# Side-chain replacements at a nanobody interface with a DUF1330 protein

A protein surface that mixes nonpolar side chains with acidic ones poses a chemical problem: a binder must exclude water from the former without leaving the latter buried and unpaired. The largely helical site examined here, on a DUF1330 domain-containing protein from Bacteroidota, is such a surface. All structures are predicted, and all changes in binding are estimated from them by a computational model rather than measured.

Target sequence: MEPNTSERLYITLLLFVKGGKENVFLEYEAAVLPILPKYNGMLHYRIRPEQTAYIQPKEDVPYEIHLVSFASDTDFDNYRQDPERQQYTPLFQESVEKIVLVKGHIMS

Starting nanobody sequence: QLQLVESGGGLVQAGGSLRLSCTASGSTILMGWFRQGPGKEREFVAVIFVSDGRTYYVDSVKGRFTISRDNAKNTLYLQMNSLKSEDTAVYYCAAASTNNIDKYYWGKGTRVTVSS

Co-folded model of the target and the binder:
């Protein structure tokens, strides 16, 4: 079904950063976020929650929340495989404790 | 507002060398070089991270170009050796600041022309 192959893919990320590694995480972001446009990607929101951000239930607060989109699943896959971006994987591994990544499409 | 000023571009024969410089007006988290050749899209050349000096290069320049930074002068360098005609481009200095990490600030560029 062709309409679904052209729908923008939206991705929500909750990024949990290791204590004391916040500067390494910010360096990782500075290196990889500018690559998004090469693959028709867009950063819509980048949020730093406060430590009291959860209303319910009580959970660990992510360091950042992102909403990104890509023109297609293929563009997202290509972004993840970008040779420059892949060189920065050690920064991600050093700084990120865990990630929650959920993908979908806007309903209308 | 982070300001970047490049210098060092010019005309050089194939096989020759040039050194580009870029001075930043404020704090940076990373600095890098990009280039745009005639009729081409702007492409990544090299980046250096301020905290620990880690460097990354596009494959086409590995072994020929060296990125470095003088922390005291807040100045970025690109040493370009064994230049080829395909290196002809406008070279742009780029930097990310701690305040706007999701985009680069850009210099106005410096032209490098490599002649046969």

Residues are numbered sequentially along each chain, not by an antibody scheme. Each round makes replacements in the template, the best design so far, and compares the variant with it. CDR1, CDR2 and CDR3 are the nanobody's binding loops.

## The binding loops and the target helices

Round 1 combines I29N and L30I in CDR1, and the variant scores far below the template. In the template, binder Ile29 lies against target Leu26, Glu27 and Ala30, while binder Leu30 covers target Ala30 and Ala31. The variant cannot be placed reliably on the target. A polar amide may suit this patch poorly, or the shifted branch at position 30 may spoil the fit, but the two effects are not separated.

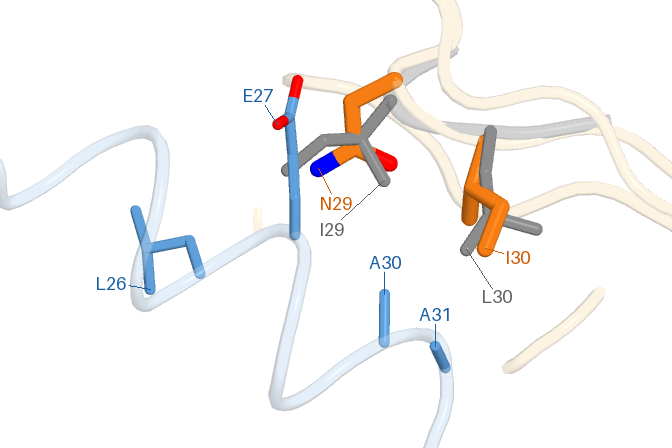
I29N and L30I, laid onto the template's pose, with old side chains in gray, new ones in orange and target Leu26, Glu27, Ala30 and Ala31 in blue. Throughout, dashed lines are the polar contacts of just the one model drawn; some don't hold up in repeat predictions, and the text doesn't count them.

In round 2, Y56E, just past CDR2, is predicted to diminish binding sharply. The tyrosine rests on target Gln87 and Tyr88, whereas the glutamate variant has no dependable pose. Losing the ring and adding negative charge near an acidic surface are both plausible causes.

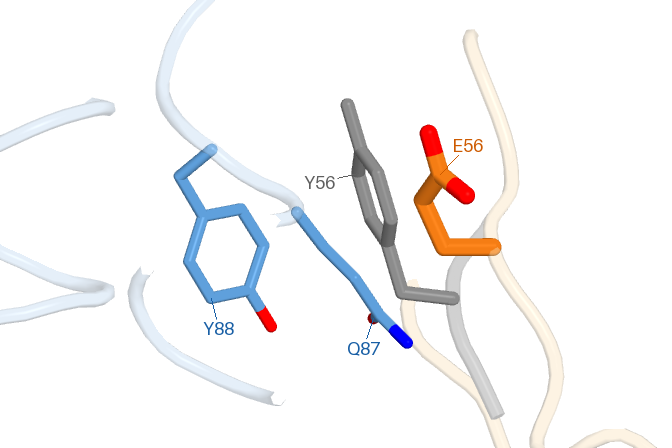
Y56E with target Gln87 and Tyr88.

Round 3 pairs I29V in CDR1 with Y104M in CDR3, and the modelled interface deteriorates severely. Valine shortens the side chain facing target Leu26, Glu27 and Ala30, and methionine replaces a ring that lies on target Pro34. The new arrangement is uncertain, and either replacement could be responsible.

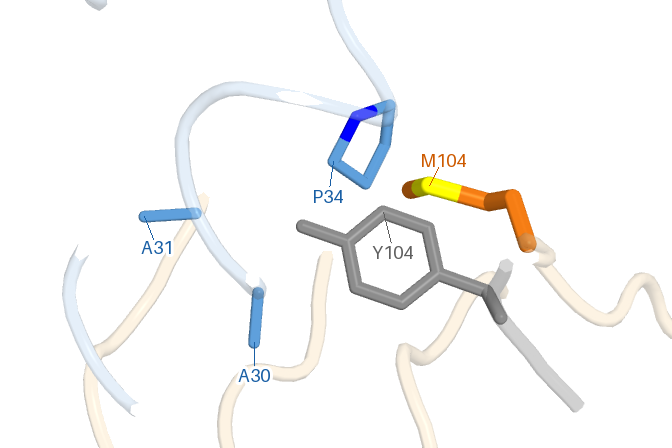
Y104M with target Ala30, Ala31 and Pro34.

With R54V in CDR2 and I101T in CDR3, round 4 scores far below the template. Binder Arg54 touches target Leu91 and forms a salt bridge with target Glu94. Binder Ile101 nestles among target Leu26, Glu29, Ala30 and Arg46. Valine lacks arginine's reach and charge, and threonine is smaller and more polar than isoleucine, so either could explain why no clear binding mode emerges.

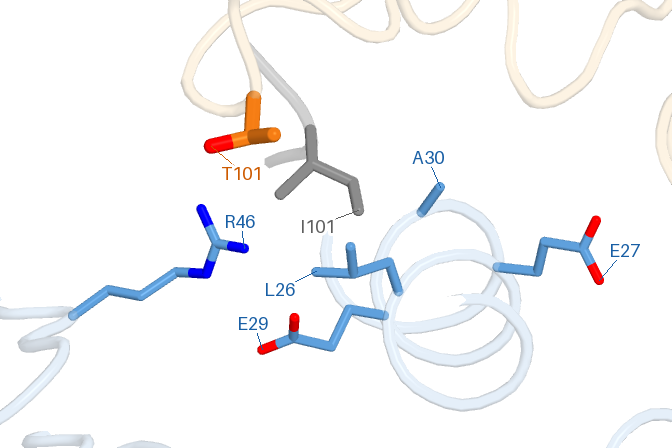
I101T, laid onto the template's pose, with target Leu26, Glu27, Glu29, Ala30 and Arg46.

Round 5 introduces S51Y in CDR2 together with I101E, and predicted binding diminishes greatly. Binder Ser51 hydrogen-bonds to target Glu27 in the template, but the variant's contacts cannot be assigned. Tyrosine may be too bulky there. Glutamate at 101 could in principle pair with target Arg46, yet it would also bring charge to a nonpolar patch beside target Glu29.

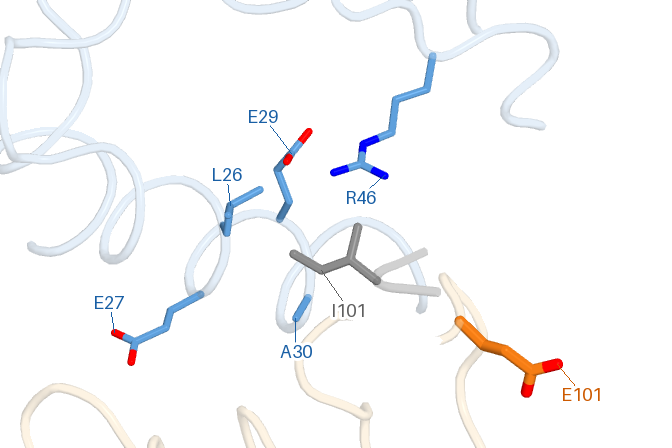
I101E, superimposed on the template's pose, with target Leu26, Glu27, Glu29, Ala30 and Arg46.

## Around target Tyr88, Ala30 and Pro34

Round 6 makes V47I at the base of CDR2, and the modelled interface improves. Both side chains meet target Tyr88, and the extra carbon of isoleucine probably fills the space against that ring more closely. The gain comes even though binder Phe49 loses contact with the same tyrosine and binder Arg54 loses its salt bridge to target Glu94. V47I is carried forward.

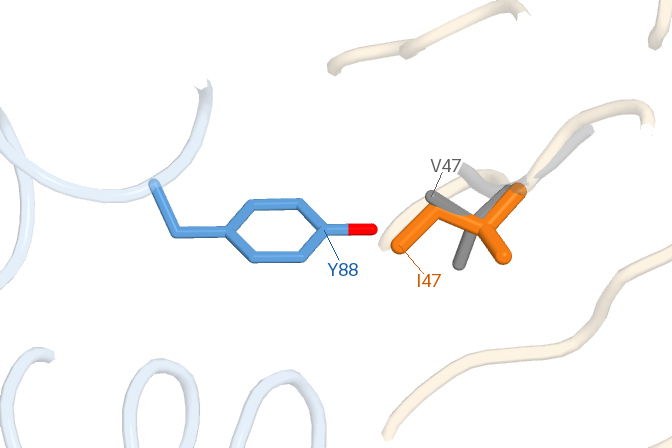
V47I with target Tyr88.

In round 7, A96V near the start of CDR3 scores far below the new template. The alanine only grazes target Ala30, and with valine the nanobody has no well-defined placement. A branched side chain may crowd its neighbors in this version of the loop, although the contacts do not establish a cause.

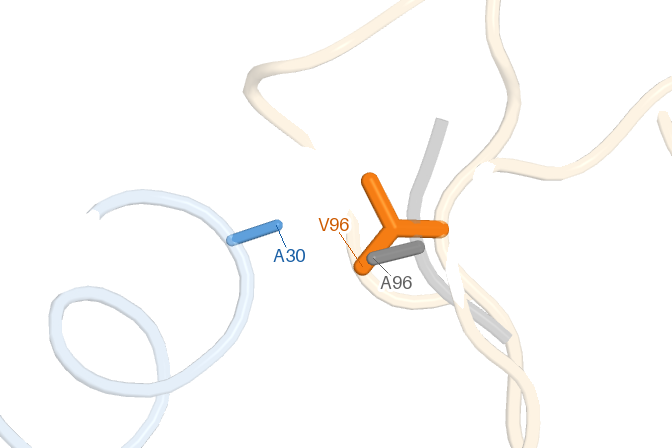
A96V, laid onto the template's pose, with target Ala30.

Round 8 combines D52S in CDR2 with D102A in CDR3 and leaves predicted binding about the same. Binder Asp52 has no consistent partner, whereas Ser52 hydrogen-bonds to target Glu27. Binder Ala102 keeps the aspartate's contact with target Leu43 but not with Leu33. Elsewhere, binder Ile29 and Ser51 release target Glu27, binder Arg54 and Tyr56 reach target Leu91, and the salt bridge to target Glu94 returns. Gains and losses appear to cancel, and the template stays.

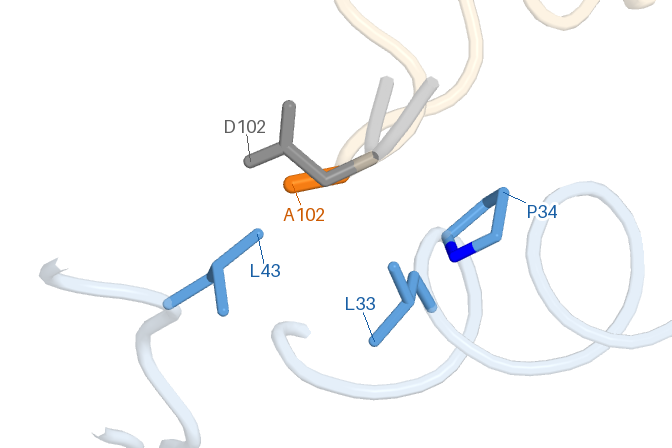
D102A with target Leu33, Pro34 and Leu43.

Round 9 pairs A96V with Y104R and is predicted to boost binding. Binder Val96 now sits firmly on target Ala30. Binder Arg104 preserves the tyrosine's contact with target Pro34 and adds a salt bridge to target Glu84. In CDR2, Ser51 gains a hydrogen bond to target Asn23, Arg54 meets target Leu91, and Asp52 approaches the like charge of target Glu27. Binder Ile29 leaves that glutamate, and binder Tyr57 loses a backbone hydrogen bond to target Gln87.

Only Y104R distinguishes this variant from that of round 7, so arginine makes the difference when Val96 is present, perhaps by anchoring the loop or making room for valine. Whether valine itself helps is unresolved, since Y104R is not tested without it. Both replacements enter the template.

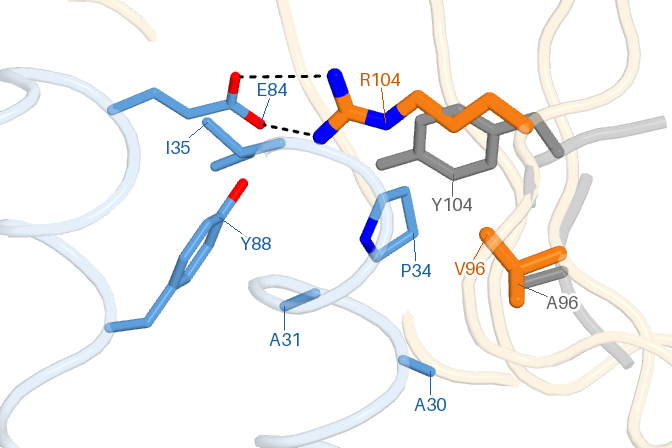
Y104R and A96V with target Ala30, Ala31, Pro34, Ile35, Glu84 and Tyr88.

## CDR2 and the CDR3 rim

F49M in CDR2, the replacement in round 10, scores about level with the template. Phenylalanine spans target Glu27, Ala31 and Leu91, while methionine retains only Glu27. The contacts do not explain why this costs so little, and Phe49 remains in the binder.

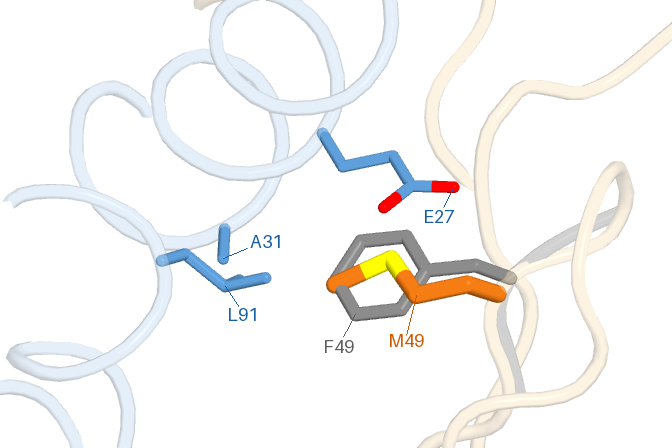
F49M with target Glu27, Ala31 and Leu91.

Round 11 tests D52S alone, with little change in predicted binding. Serine exchanges the close approach of like charges for hydrogen bonds to target Glu27, including through the backbone. However, neighboring binder Ser51 loses its bonds to target Asn23 and Glu27, which may offset the benefit. The replacement is not kept.

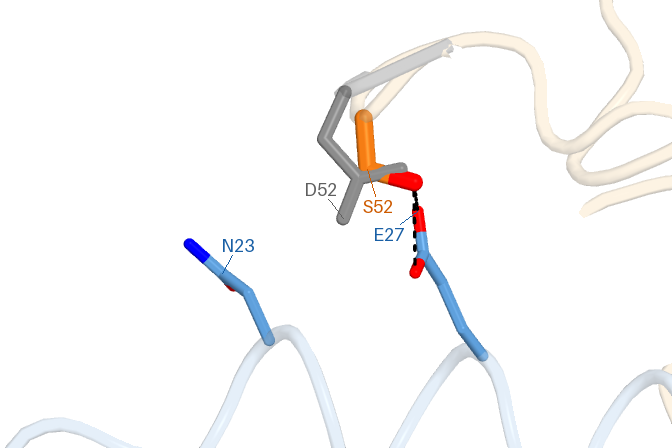
D52S with target Asn23 and Glu27.

With I47H and F49R in round 12, the modelled interface deteriorates sharply. Binder His47 still touches target Tyr88. Binder Arg49 gives up target Ala31, reaches target Val24 and forms salt bridges with target Glu27 and Glu94. Meanwhile, binder Arg54 loses its hold on target Glu27 and Leu91, and binder Ser51 its bond to target Asn23. The arginines may compete for partners, or histidine may be too polar for its position. New salt bridges evidently do not guarantee a predicted gain.

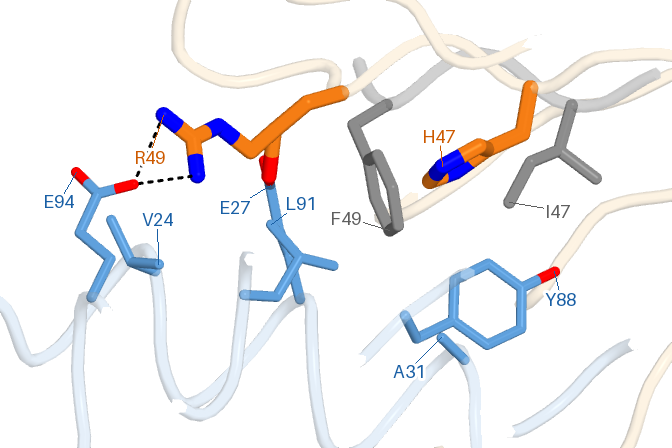
I47H and F49R with target Val24, Glu27, Ala31, Tyr88, Leu91 and Glu94.

Round 13 joins S51A to D102A and scores on a par with the template, which is retained. Binder Ala51 cannot make the serine's hydrogen bonds to target Asn23 and Glu27. Where binder Asp102 rests on target Leu33 and Leu43, alanine merely brushes them and Pro34. The lost bonds may be worth little because water can supply similar ones.

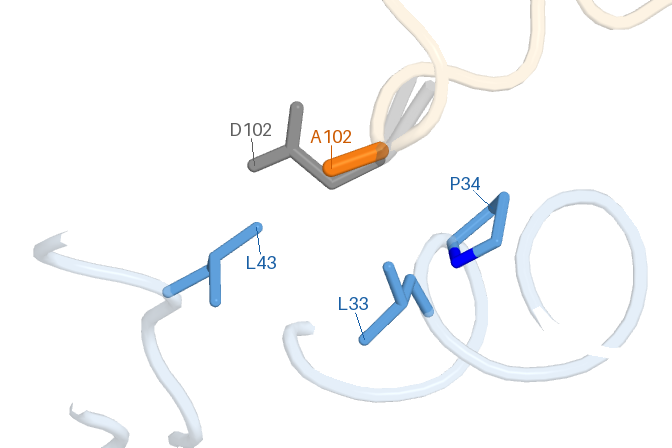
D102A with target Leu33, Pro34 and Leu43.

Y56P and R104P, made together in round 14, are predicted to diminish binding severely. Binder Tyr56 covers target Gln87, Tyr88 and Leu91, and binder Arg104 links target Pro34 and Glu84. The variant yields no trustworthy pose. Proline removes these long side chains and restricts the backbone, so lost contacts or distortion at either position could account for the result.

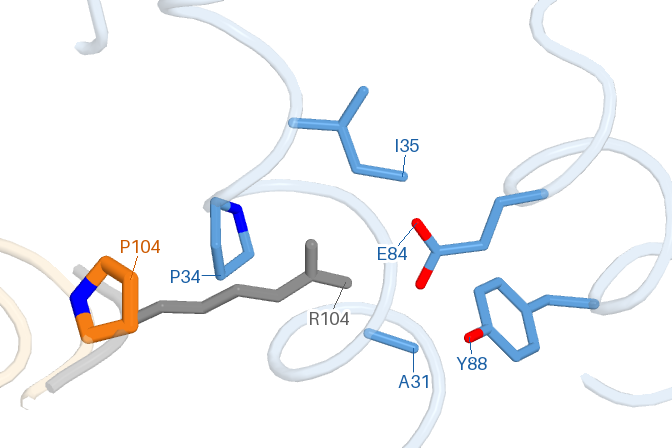
R104P, superimposed on the template's pose, with target Ala31, Pro34, Ile35, Glu84 and Tyr88.

## The patch around target Leu26, Leu33 and Leu43

Round 15 isolates D102A, and predicted binding holds steady. Contact with target Leu33 and Leu43 becomes marginal, and binder Tyr56 slips off target Gln87. The aspartate appears dispensable, but alanine offers no advantage and is not adopted.

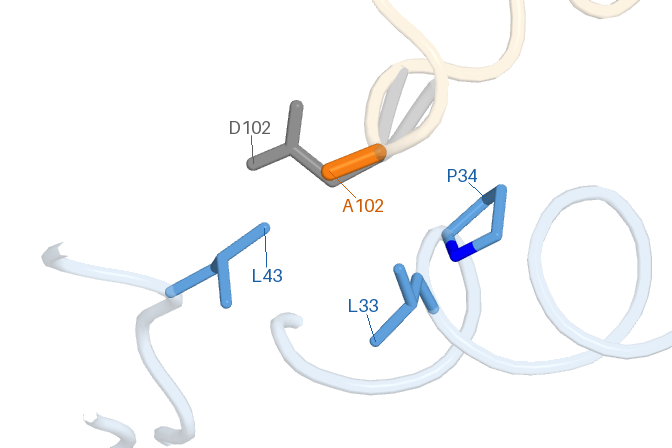
D102A beside target Leu33, Pro34 and Leu43.

In round 16, I101W scores far below the template. Tryptophan meets the same target residues as isoleucine: Leu26, Glu29, Ala30 and Arg46. Around it, however, binder Ile29, Val96 and Asp102 lose their packing against target Leu26, Ala30 and Leu33, respectively. The large ring probably props the surfaces apart.

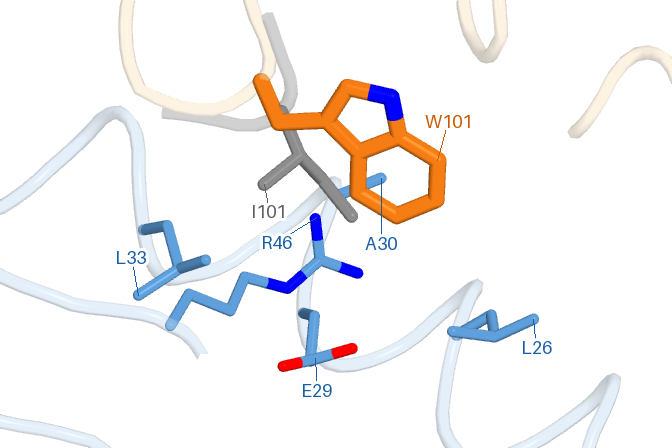
I101W with target Leu26, Glu29, Ala30, Leu33 and Arg46.

Round 17 makes I101V, which leaves predicted binding essentially unchanged. Valine no longer reaches target Leu26 but holds Glu29, Ala30 and Arg46, suggesting that a slightly smaller nonpolar side chain suffices. The template keeps isoleucine.

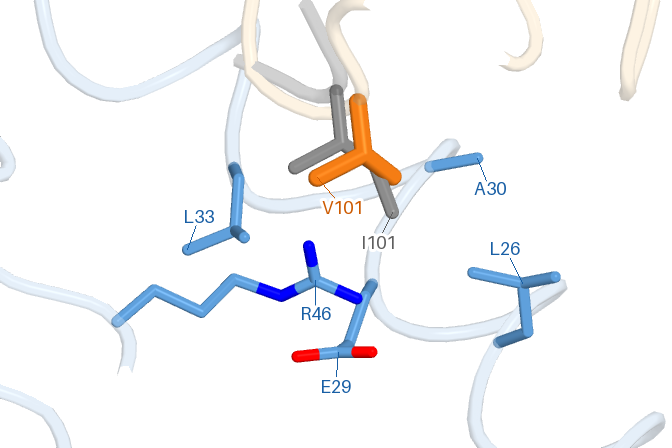
I101V with target Leu26, Glu29, Ala30, Leu33 and Arg46.

D102E, in round 18, scores about the same as the template and is not carried forward. Glutamate stays on target Leu43 but leaves target Leu33, which binder Ile101 picks up. Together with the alanine variants, this suggests that neither length nor negative charge matters much at position 102.

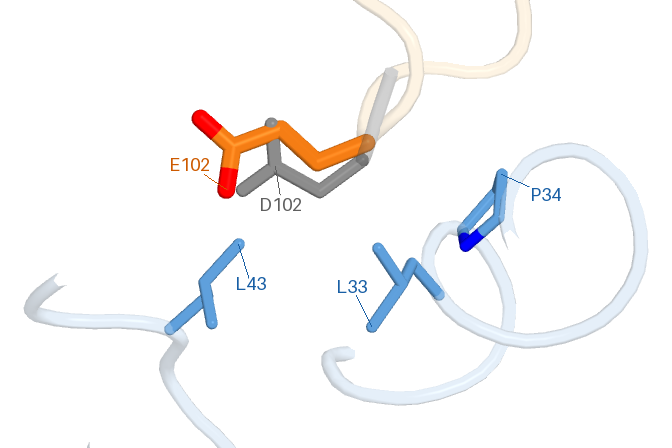
D102E with target Leu33, Pro34 and Leu43.

Round 19 makes I29F in CDR1, and the modelled interface deteriorates greatly. Phenylalanine keeps the isoleucine's contacts with target Leu26 and Ala30 and adds Glu27. Yet binder Val96 parts from target Ala30, binder Ile101 from target Leu26, and binder Ser51 from target Asn23. The added bulk seems to make its own contacts at the expense of the other loops.

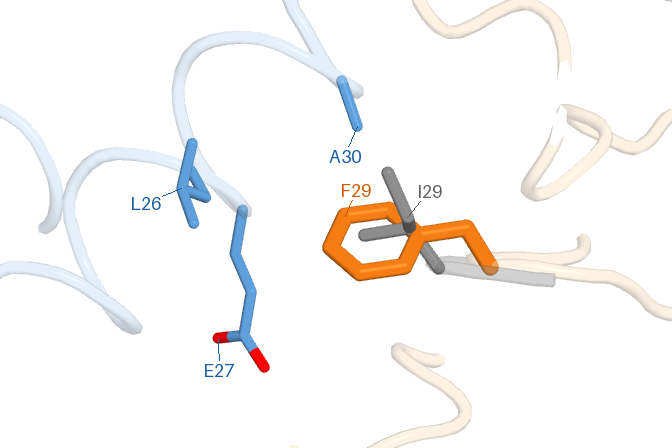
I29F with target Leu26, Glu27 and Ala30.

## The interface as a whole

The best design is the template from round 9, which carries V47I, A96V and Y104R. It scores far above the starting nanobody, and its interface is predicted with confidence.

Final nanobody sequence: QLQLVESGGGLVQAGGSLRLSCTASGSTILMGWFRQGPGKEREFVAIIFVSDGRTYYVDSVKGRFTISRDNAKNTLYLQMNSLKSEDTAVYYCAAVSTNNIDKRYWGKGTRVTVSS

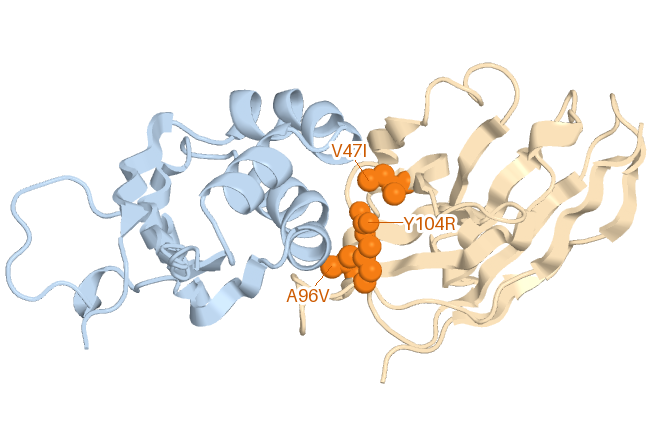
The final complex, with the target in pale blue, the binder in pale orange and the side chains that differ from the start as orange spheres.

The predictions favor compact nonpolar side chains over target Leu26 and Ala30, with isoleucine at binder position 29 and isoleucine or valine at 101. Against target Tyr88, they favor isoleucine at 47 and tyrosine at 56. Arginine at 104 suits target Pro34 and Glu84 by offering both a hydrocarbon stem and a positive tip, and valine at 96 is favored only in its company. Binder Leu30, Phe44 and Arg54 also line the interface, although their individual contributions are untested. There is more latitude elsewhere in the binder: position 49 accepts methionine, 51 alanine, 52 serine, and 102 alanine or glutamate.

The predictions argue against large aromatic rings at 29 and 101, glutamate at 56, and valine at 96 while 104 remains tyrosine. Paired replacements give less certain warnings against polar residues at 29 and 101, proline at 56 or 104, and histidine at 47 combined with arginine at 49. Overall, they favor side chains that fit the target's nonpolar patches without displacing their neighbors.